# Designing a nanobody against a Gallaecimonas DUF3630 protein

The surface covered by the nanobody on its target, a DUF3630 domain-containing protein from Gallaecimonas, consisted mainly of a C-terminal helix and the strands and loops beside it. It presented a mixture of aromatic, aliphatic and charged side chains.

Target sequence: MAFDQDNATLLLPLDTDWERFADDIQPWLARLELTVLRQESGADRHQWWVSFEGTELRLEYEDLSASTWLAAEDDEGLEVLAFLAKWAKLG

Starting nanobody: EVQLVESGGGLVQPGGSLTLSCAASGFFPSTPVMAWYRQAPGKKRELVAGILLERFAAYMDSVKGRFTISRDNAKNSVYLQMNSLRAEDTAVYYCATGDLIGPDDFDVWGQGTLVTVSS

The predicted pose of the binder on its target:
Amino acid sequence: MAFDQDNATLLLPLDTDWERFADDIQPWLARLELTVLRQESGADRHQWWVSFEGTELRLEYEDLSASTWLAAEDDEGLEVLAFLAKWAKLG
Amino acid sequence: EVQLVESGGGLVQPGGSLTLSCAASGFFPSTPVMAWYRQAPGKKRELVAGILLERFAAYMDSVKGRFTISRDNAKNSVYLQMNSLRAEDTAVYYCATGDLIGPDDFDVWGQGTLVTVSS
């Protein structure tokens, strides 16, 4: 799991593909206590909006990079990403 | 340097409640994460709950809905309200802290307070 403060992203170590993403992400949603608000998908990507204790984040997947990450929309979201990164490492 | 002192442990019956306190003194990081861990005899120490400032809290699955972590910045204290206690909650409880951006694990720990849940 890699937190990038400059880009306001938290990279998840999820090994998945476009078709398996919705299933493979479920353990991470539970672990990070994220509630799904809205889902959109393109041909080679997923874009979900999720909430942590009322703070909205974007959950992104791209086929080209085979990467899954959380992205912050504002300063509050950035603090949430940093906390989630720390929480995931504390266990 | 930060120093942590836990209190509030004791003997309680199953289904009972107990409030643990963690008093902090000394210099704090600008964005501290405070956490409670526990360790039962013969078992690994496990993360119970964590809190960022007074804002965001997370819990291990087995205590969700039963335990509540909170922070009082005016008293430099963190609390763990434990309700609906079970025998498997018996452990020494430790308070720990570190910077949000700092090292992956906590570098400041209290001495621990014993919680025994027994009929």
């Amino acid at each position: 799991m890699a937190f990038d403060q400059d880009n306001a992203t938290l990279l998840l170590p999820l090994d998945t593909d476009w078709e398996r993403f919705a299933d493979d992400i479920q353990p991470w949603l539970a672990r990070l206590e994220l509630t799904v608000l809205r889902q959109e998908s393109g041909a080679d990507r997923h874009q979900w909006w999720v909430s942590f204790e009322g703070t909205e984040l974007r959950l992104e997947y791209e086929d080209l990079s085979a990467s899954t990450w959380l992205a912050a929309e504002d300063d509050e979201g950035l603090e949430v990403l940093a906390f989630l990164a720390k929480w995931a490492k504390l266990g | 340097e930060v120093q942590l002192v836990e209190s509030g442990g004791g003997l309680v019956q199953p289904g009972g409640s107990l409030t643990l306190s963690c008093a902090a003194s000394g210099f704090f990081p600008s964005t501290p994460v405070m956490a409670w861990y526990r360790q039962a005899p013969g078992k690994k120490r496990e993360l119970v709950a964590g809190i960022l400032l007074e804002r965001f809290a997370a819990y291990m699955d087995s205590v969700k809905g039963r335990f509540t972590i909170s922070r009082d910045n005016a008293k430099n204290s963190v609390y763990l309200q434990m309700n609906s206690l079970r025998a498997e909650d018996t452990a020494v409880y430790y308070c720990a802290t570190g910077d949000l951006i700092g090292p992956d694990d906590f570098d400041v720990w209290g001495q621990g307070t014993l919680v025994t849940v027994s009929s």

All structures, and all effects of substitutions on binding, were computed rather than measured. The starting nanobody could not be placed reliably on the target. Each mutant was made from the working design, meaning the best sequence found up to that point.

1. Val33→Ile in CDR1 and Phe56→Tyr in CDR2 were together predicted to improve binding, and both were kept. The nanobody now took up a defined position, with its Ile33 against target Phe83 and Lys86. Its Tyr56 lay among target Phe52, Glu53, Thr55, Glu76 and Val80, hydrogen bonding to Thr55 and Glu76. A ring bearing a hydroxyl plausibly suited this partly polar site, although neither substitution was tested alone.

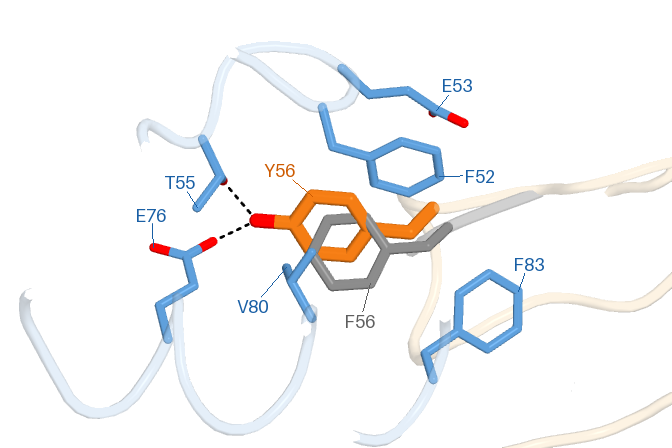
Phe56→Tyr is shown with the old side chain in gray, the new one in orange, and target Phe52, Glu53, Thr55, Glu76, Val80 and Phe83 in blue. Here and below, any dashes link polar atoms that lie close in one sampled model; only those that persist from model to model count as bonds in the text.

2. With Leu53→Arg in CDR2, computed binding went up, and the substitution was retained. Leucine had only grazed target Glu79, whereas arginine formed a salt bridge with it, the likely source of the gain. Framework Lys64 of the nanobody also acquired a hydrogen bond to the backbone of target Ala30.

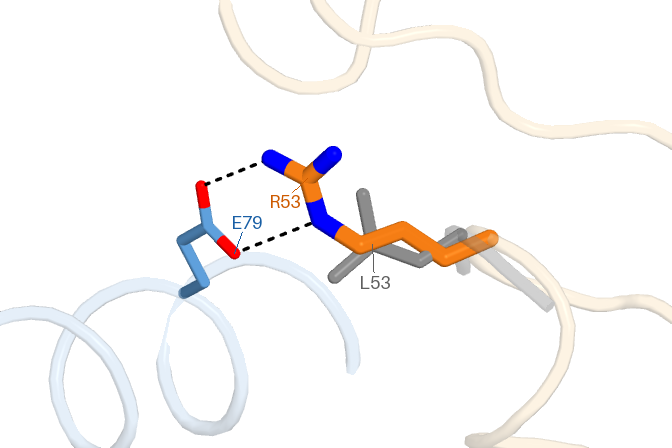
Leu53→Arg is shown beside target Glu79.

3. Phe106→Trp in CDR3 was predicted to be harmless but offered no advantage, so it was not adopted. Either ring rested on target Leu90. Elsewhere, nanobody Ile101 and Asp104 gained packing against target Phe3 and Lys89, respectively, while nanobody Lys64 lost its hydrogen bond.

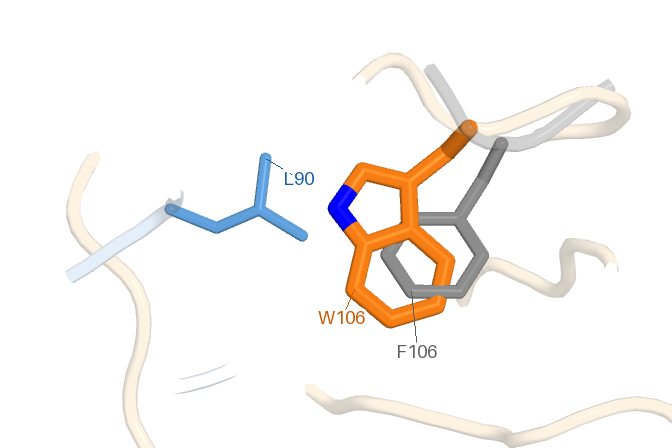
Phe106→Trp is shown beside target Leu90.

4. Asp104→Ile in CDR3 left computed binding about the same, and aspartate stayed. It had skimmed target Lys86, Lys89 and Leu90, and isoleucine brushed only Lys86, so there was apparently little to lose. The hydrogen bond from nanobody Lys64 again disappeared without evident cost.

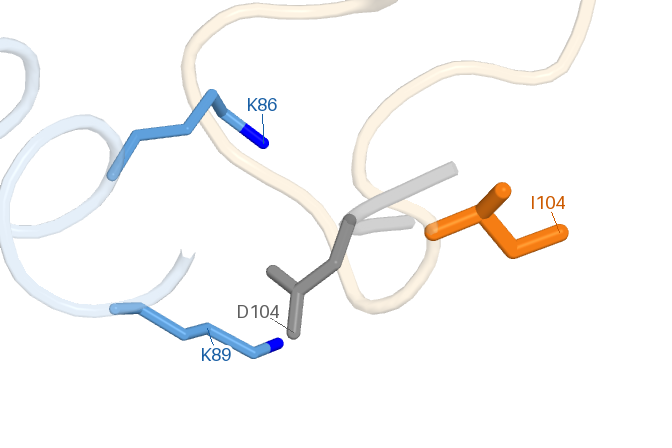
Asp104→Ile is shown with target Lys86 and Lys89.

5. Gly50→Asn in CDR2 was predicted to be very harmful and was rejected. Glycine had been in faint contact with target Phe83 and Trp87, and the mutant had no dependable placement at all. The close approach of these rings probably left too little room for an asparagine side chain.

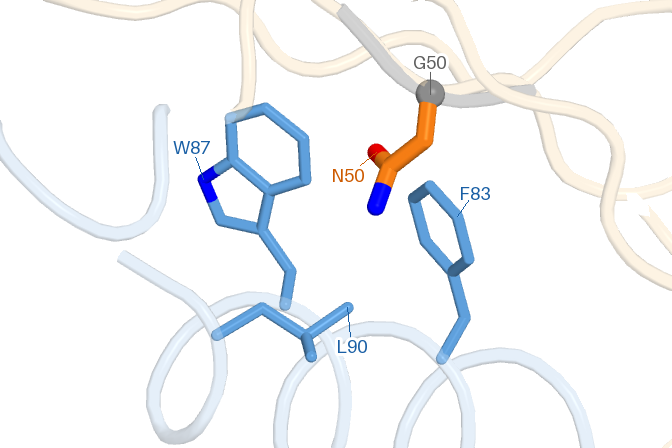
Gly50→Asn is laid onto the earlier design's pose, with target Phe83, Trp87 and Leu90.

6. Arg55→Lys in CDR2 with Leu100→Arg in CDR3 made the nanobody far less likely to bind, by the model, and both were discarded. Its Arg55 had formed a salt bridge with target Glu76 and a hydrogen bond to the backbone of target Glu53, while its Leu100 had covered target Glu79, Ala82 and Phe83. No trustworthy complex emerged for the mutant. Lysine may have failed to reproduce arginine's bonding geometry, or a charge at position 100 may have suited the largely nonpolar patch poorly.

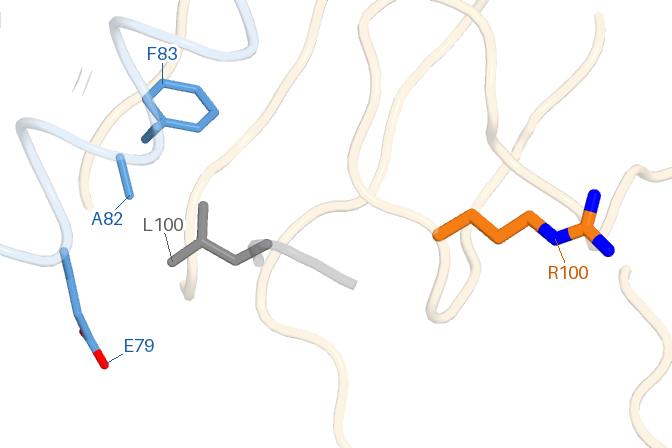
Leu100→Arg is laid onto the earlier design's pose, with target Glu79, Ala82 and Phe83.

7. Ala58→Met in CDR2 was predicted to be helpful and joined the working design. Alanine had touched target Phe83 and Trp87; methionine kept these contacts and extended to target Glu33 and Phe52. Its long, flexible side chain presumably filled space among the rings. Nanobody Met60 and Ile101 also settled against target Trp87 and Phe3, respectively. The gain came although nanobody Tyr59 lost a backbone hydrogen bond to target Glu33, and nanobody Lys64 lost its contacts with target Ala30 and Glu33.

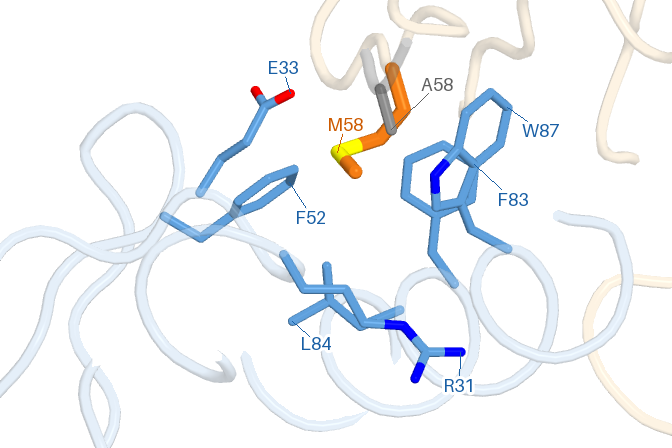
Ala58→Met is shown among target Arg31, Glu33, Phe52, Phe83, Leu84 and Trp87.

8. Thr31→Asn in CDR1 and Leu52→Phe in CDR2 had a neutral predicted effect and were set aside. Asparagine turned a marginal contact with target Glu79 into a hydrogen bond, and phenylalanine lay against target Glu79 and Phe83 as leucine had. The backbone of nanobody Gly102 also bonded to target Lys86. Added hydrogen bonds need not help, since polar groups give up bonds to water in forming them.

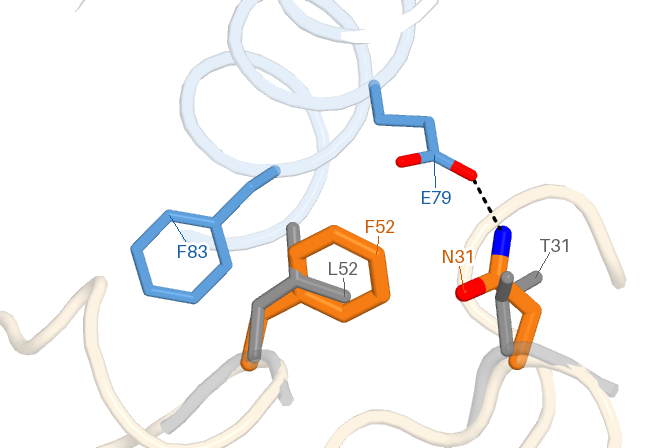
Leu52→Phe and Thr31→Asn are shown with target Glu79 and Phe83.

9. Met58→Tyr lowered computed binding, so methionine remained. Tyrosine still met target Phe83 and Trp87 and added a hydrogen bond to the backbone of target Arg31, but gave up packing against target Glu33 and Phe52. Nanobody Met60 also parted from target Trp87. A rigid ring seemed to fit this site less well than a flexible chain.

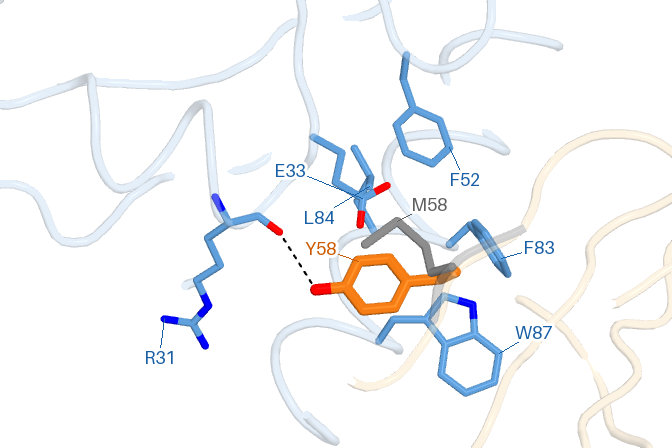
Met58→Tyr is shown among target Arg31, Glu33, Phe52, Phe83, Leu84 and Trp87.

10. Ile101→Tyr in CDR3 made binding more likely, by the model, and was carried forward. Isoleucine had reached target Phe3 and Gln5, whereas tyrosine also spanned Leu78, Glu79 and Ala82 on the target helix. The broader side chain probably helped by bridging these regions. Nanobody Gly102 gained a backbone hydrogen bond to target Lys86, while nanobody Met60 lost its packing against target Trp87.

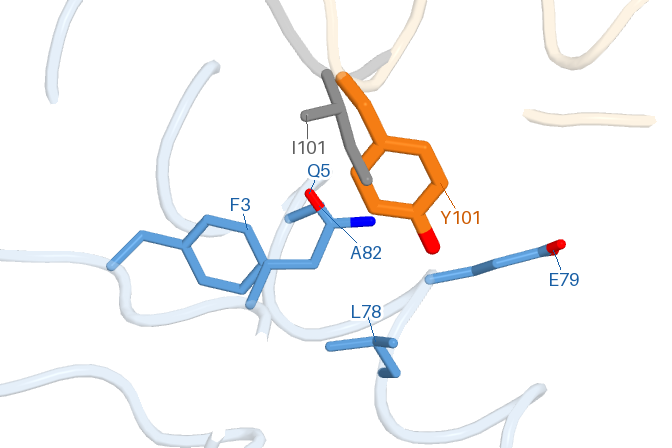
Ile101→Tyr is shown with target Phe3, Gln5, Leu78, Glu79 and Ala82.

11. Tyr56→Thr and Ala57→Leu in CDR2, combined with Asp105→Met in CDR3, were predicted to impair binding and were dropped. Threonine held none of tyrosine's contacts, and leucine made only glancing ones, losing alanine's backbone hydrogen bond to target Glu53. Methionine pressed against target Phe83 and Lys86, where aspartate had merely brushed the lysine. The whole nanobody shifted, its Leu47 moving from target Trp87 to Phe83. Loss of the tyrosine was a plausible cause, though this mutant could not isolate it.

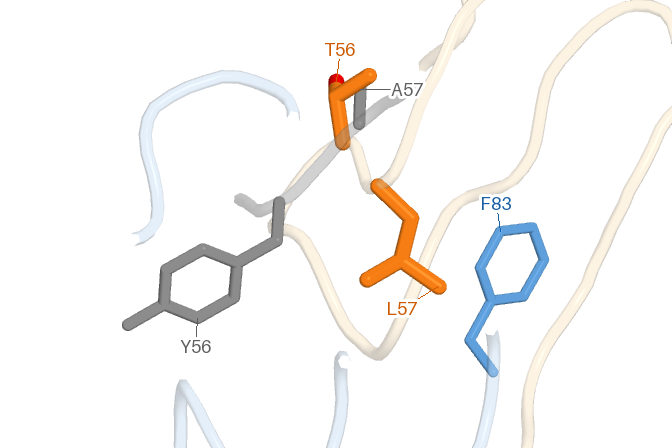
Tyr56→Thr and Ala57→Leu are shown near target Phe83, with the old binder laid onto the new pose.

12. Ser30→Arg in CDR1 with Gly102→Ser in CDR3 made no appreciable difference to computed binding, and the working design stood. Neither residue at position 30 engaged the target consistently. Position 102 bonded to target Lys86 through its backbone, which serine could do as well as glycine. Nanobody Met60 regained contact with target Trp87.

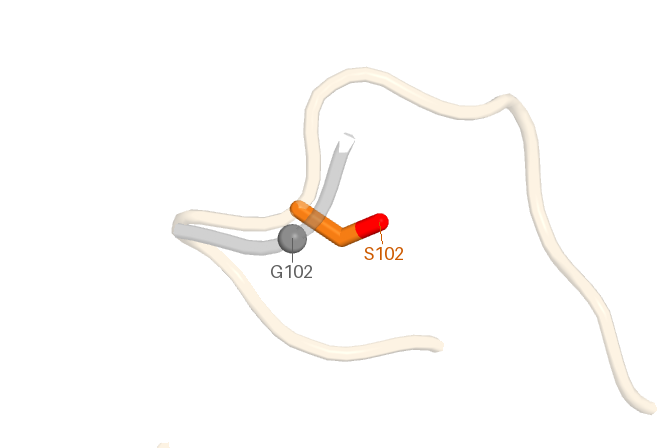
Gly102→Ser is shown with no target residue near enough to be drawn.

13. Ala57→Met and Asp105→Asn were predicted to be harmless, but brought no gain and were not taken up. The hydrogen bond from position 57 to target Glu53 used the backbone and survived the new side chain. Position 105 only exchanged a slight touch on target Lys86 for one on Leu90.

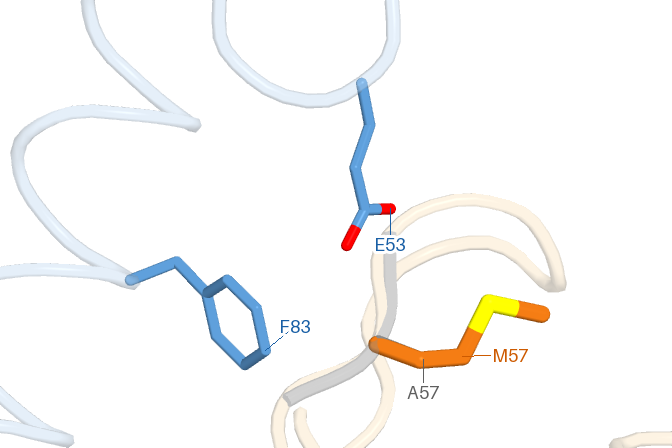
Ala57→Met is shown with target Glu53 and Phe83.

14. With Met58→Leu and Leu100→Glu, computed binding went down, and neither was kept. Leucine at position 58 preserved most of methionine's contacts, missing only target Leu32. Glutamate at position 100 lost the packing against target Phe83 and put a negative charge beside target Glu79. Repulsion and lost nonpolar contact offered a likely explanation, although position 58 may have contributed.

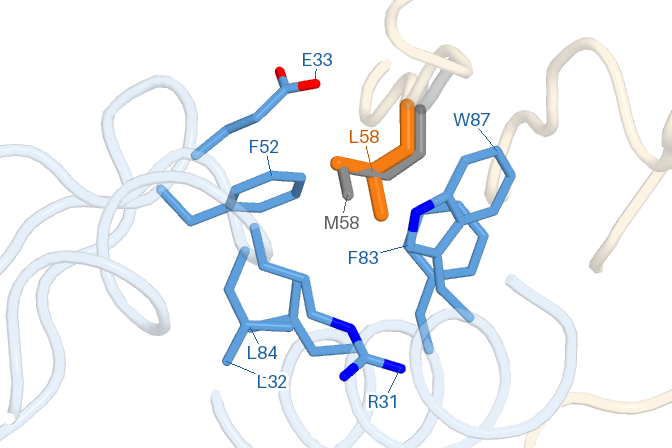
Met58→Leu is shown among target Arg31, Leu32, Glu33, Phe52, Phe83, Leu84 and Trp87.

15. Tyr56→Met was predicted to be harmful, and tyrosine was retained. Methionine still reached target Phe52 and Val80, but lost the packing against target Glu53, Thr55, Glu76 and Phe83, along with the hydrogen bonds to Thr55 and Glu76. This single substitution suggested that hydrophobic character alone could not replace the ring and its hydroxyl.

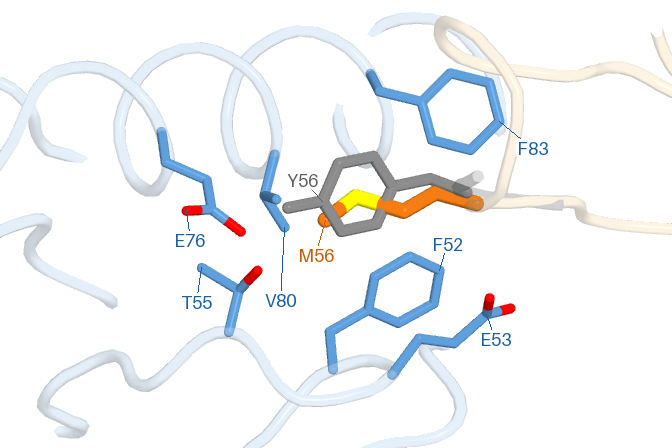
Tyr56→Met is shown with target Phe52, Glu53, Thr55, Glu76, Val80 and Phe83.

16. Ser30→Arg, Thr31→Leu and Ala57→Met were jointly predicted to improve binding, and all entered the working design. Neither new CDR1 residue made lasting contact with the target, although threonine had grazed target Glu79. Position 57 kept its backbone bond to target Glu53. Nanobody Leu52 gained packing against target Val80, while nanobody Ile33 lost it against target Lys86. These contacts did not explain the improvement. Only Thr31→Leu had not already appeared in a neutral mutant, but the effect could have depended on the combination.

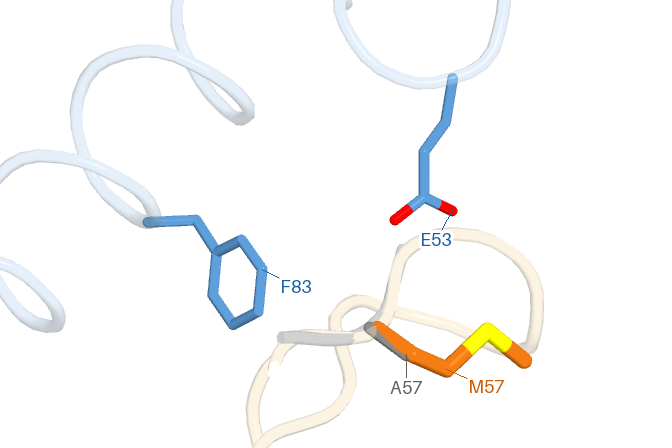
Ala57→Met is shown beside target Glu53 and Phe83.

17. Arg53→Gly reduced computed binding and was rejected. Removing the side chain abolished the salt bridge with target Glu79. Nanobody Leu52 also left target Val80, and nanobody Ile33 returned to target Lys86. Arginine's advantage over both leucine and glycine supported the inference that the charge pair mattered.

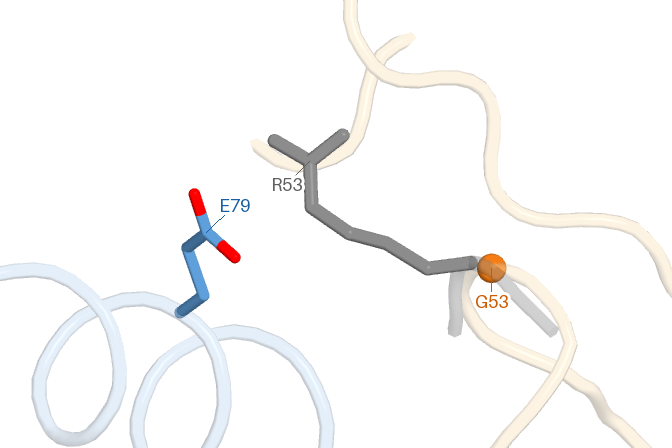
Arg53→Gly is shown beside target Glu79.

The best design was mutant 16, which carried Ser30→Arg, Thr31→Leu, Val33→Ile, Leu53→Arg, Phe56→Tyr, Ala57→Met, Ala58→Met and Ile101→Tyr. Its interface was modelled with confidence, and its predicted binding was far better than that of the starting nanobody.

Final sequence: EVQLVESGGGLVQPGGSLTLSCAASGFFPRLPIMAWYRQAPGKKRELVAGILRERYMMYMDSVKGRFTISRDNAKNSVYLQMNSLRAEDTAVYYCATGDLYGPDDFDVWGQGTLVTVSS

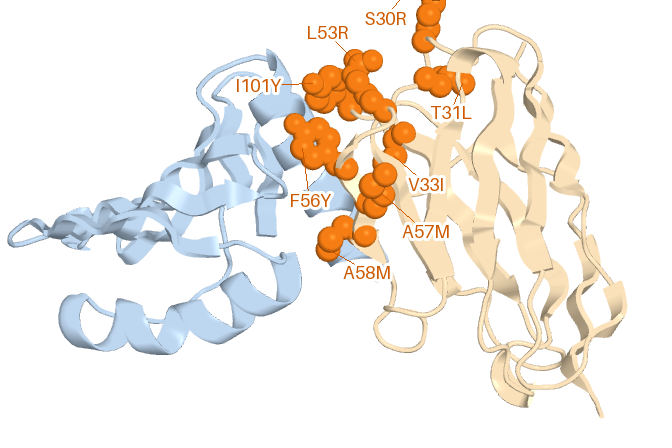
The final complex is shown with the target in pale blue, the nanobody in pale orange, and side chains that differ from the start as orange spheres.

Against this target, the predictions favored nonpolar packing along the helix, bordered by complementary charges. In CDR2 they preferred tyrosine at position 56 to pack and hydrogen bond around target Thr55 and Glu76, flexible methionine at 58 among target Phe52, Phe83 and Trp87, and arginine at 53 opposite target Glu79. In CDR3 they preferred tyrosine at 101, linking target Phe3 and Gln5 to the helix. Support for nanobody Ile33, Arg55 and Leu100 was less direct, since these positions changed only in combination. The final model also paired nanobody Lys64 with target Glu33 and nanobody Asp104 with target Lys89, while nanobody Leu47 and Phe106 covered target Leu90. Nanobody positions 57, 102 and 103 supplied backbone hydrogen bonds.

The predictions disfavored replacing the nanobody's Gly50 with asparagine, putting tyrosine at 58, or removing Tyr56 or Arg53. Either charge at position 100 also appeared worth avoiding, although each was tried only alongside another substitution.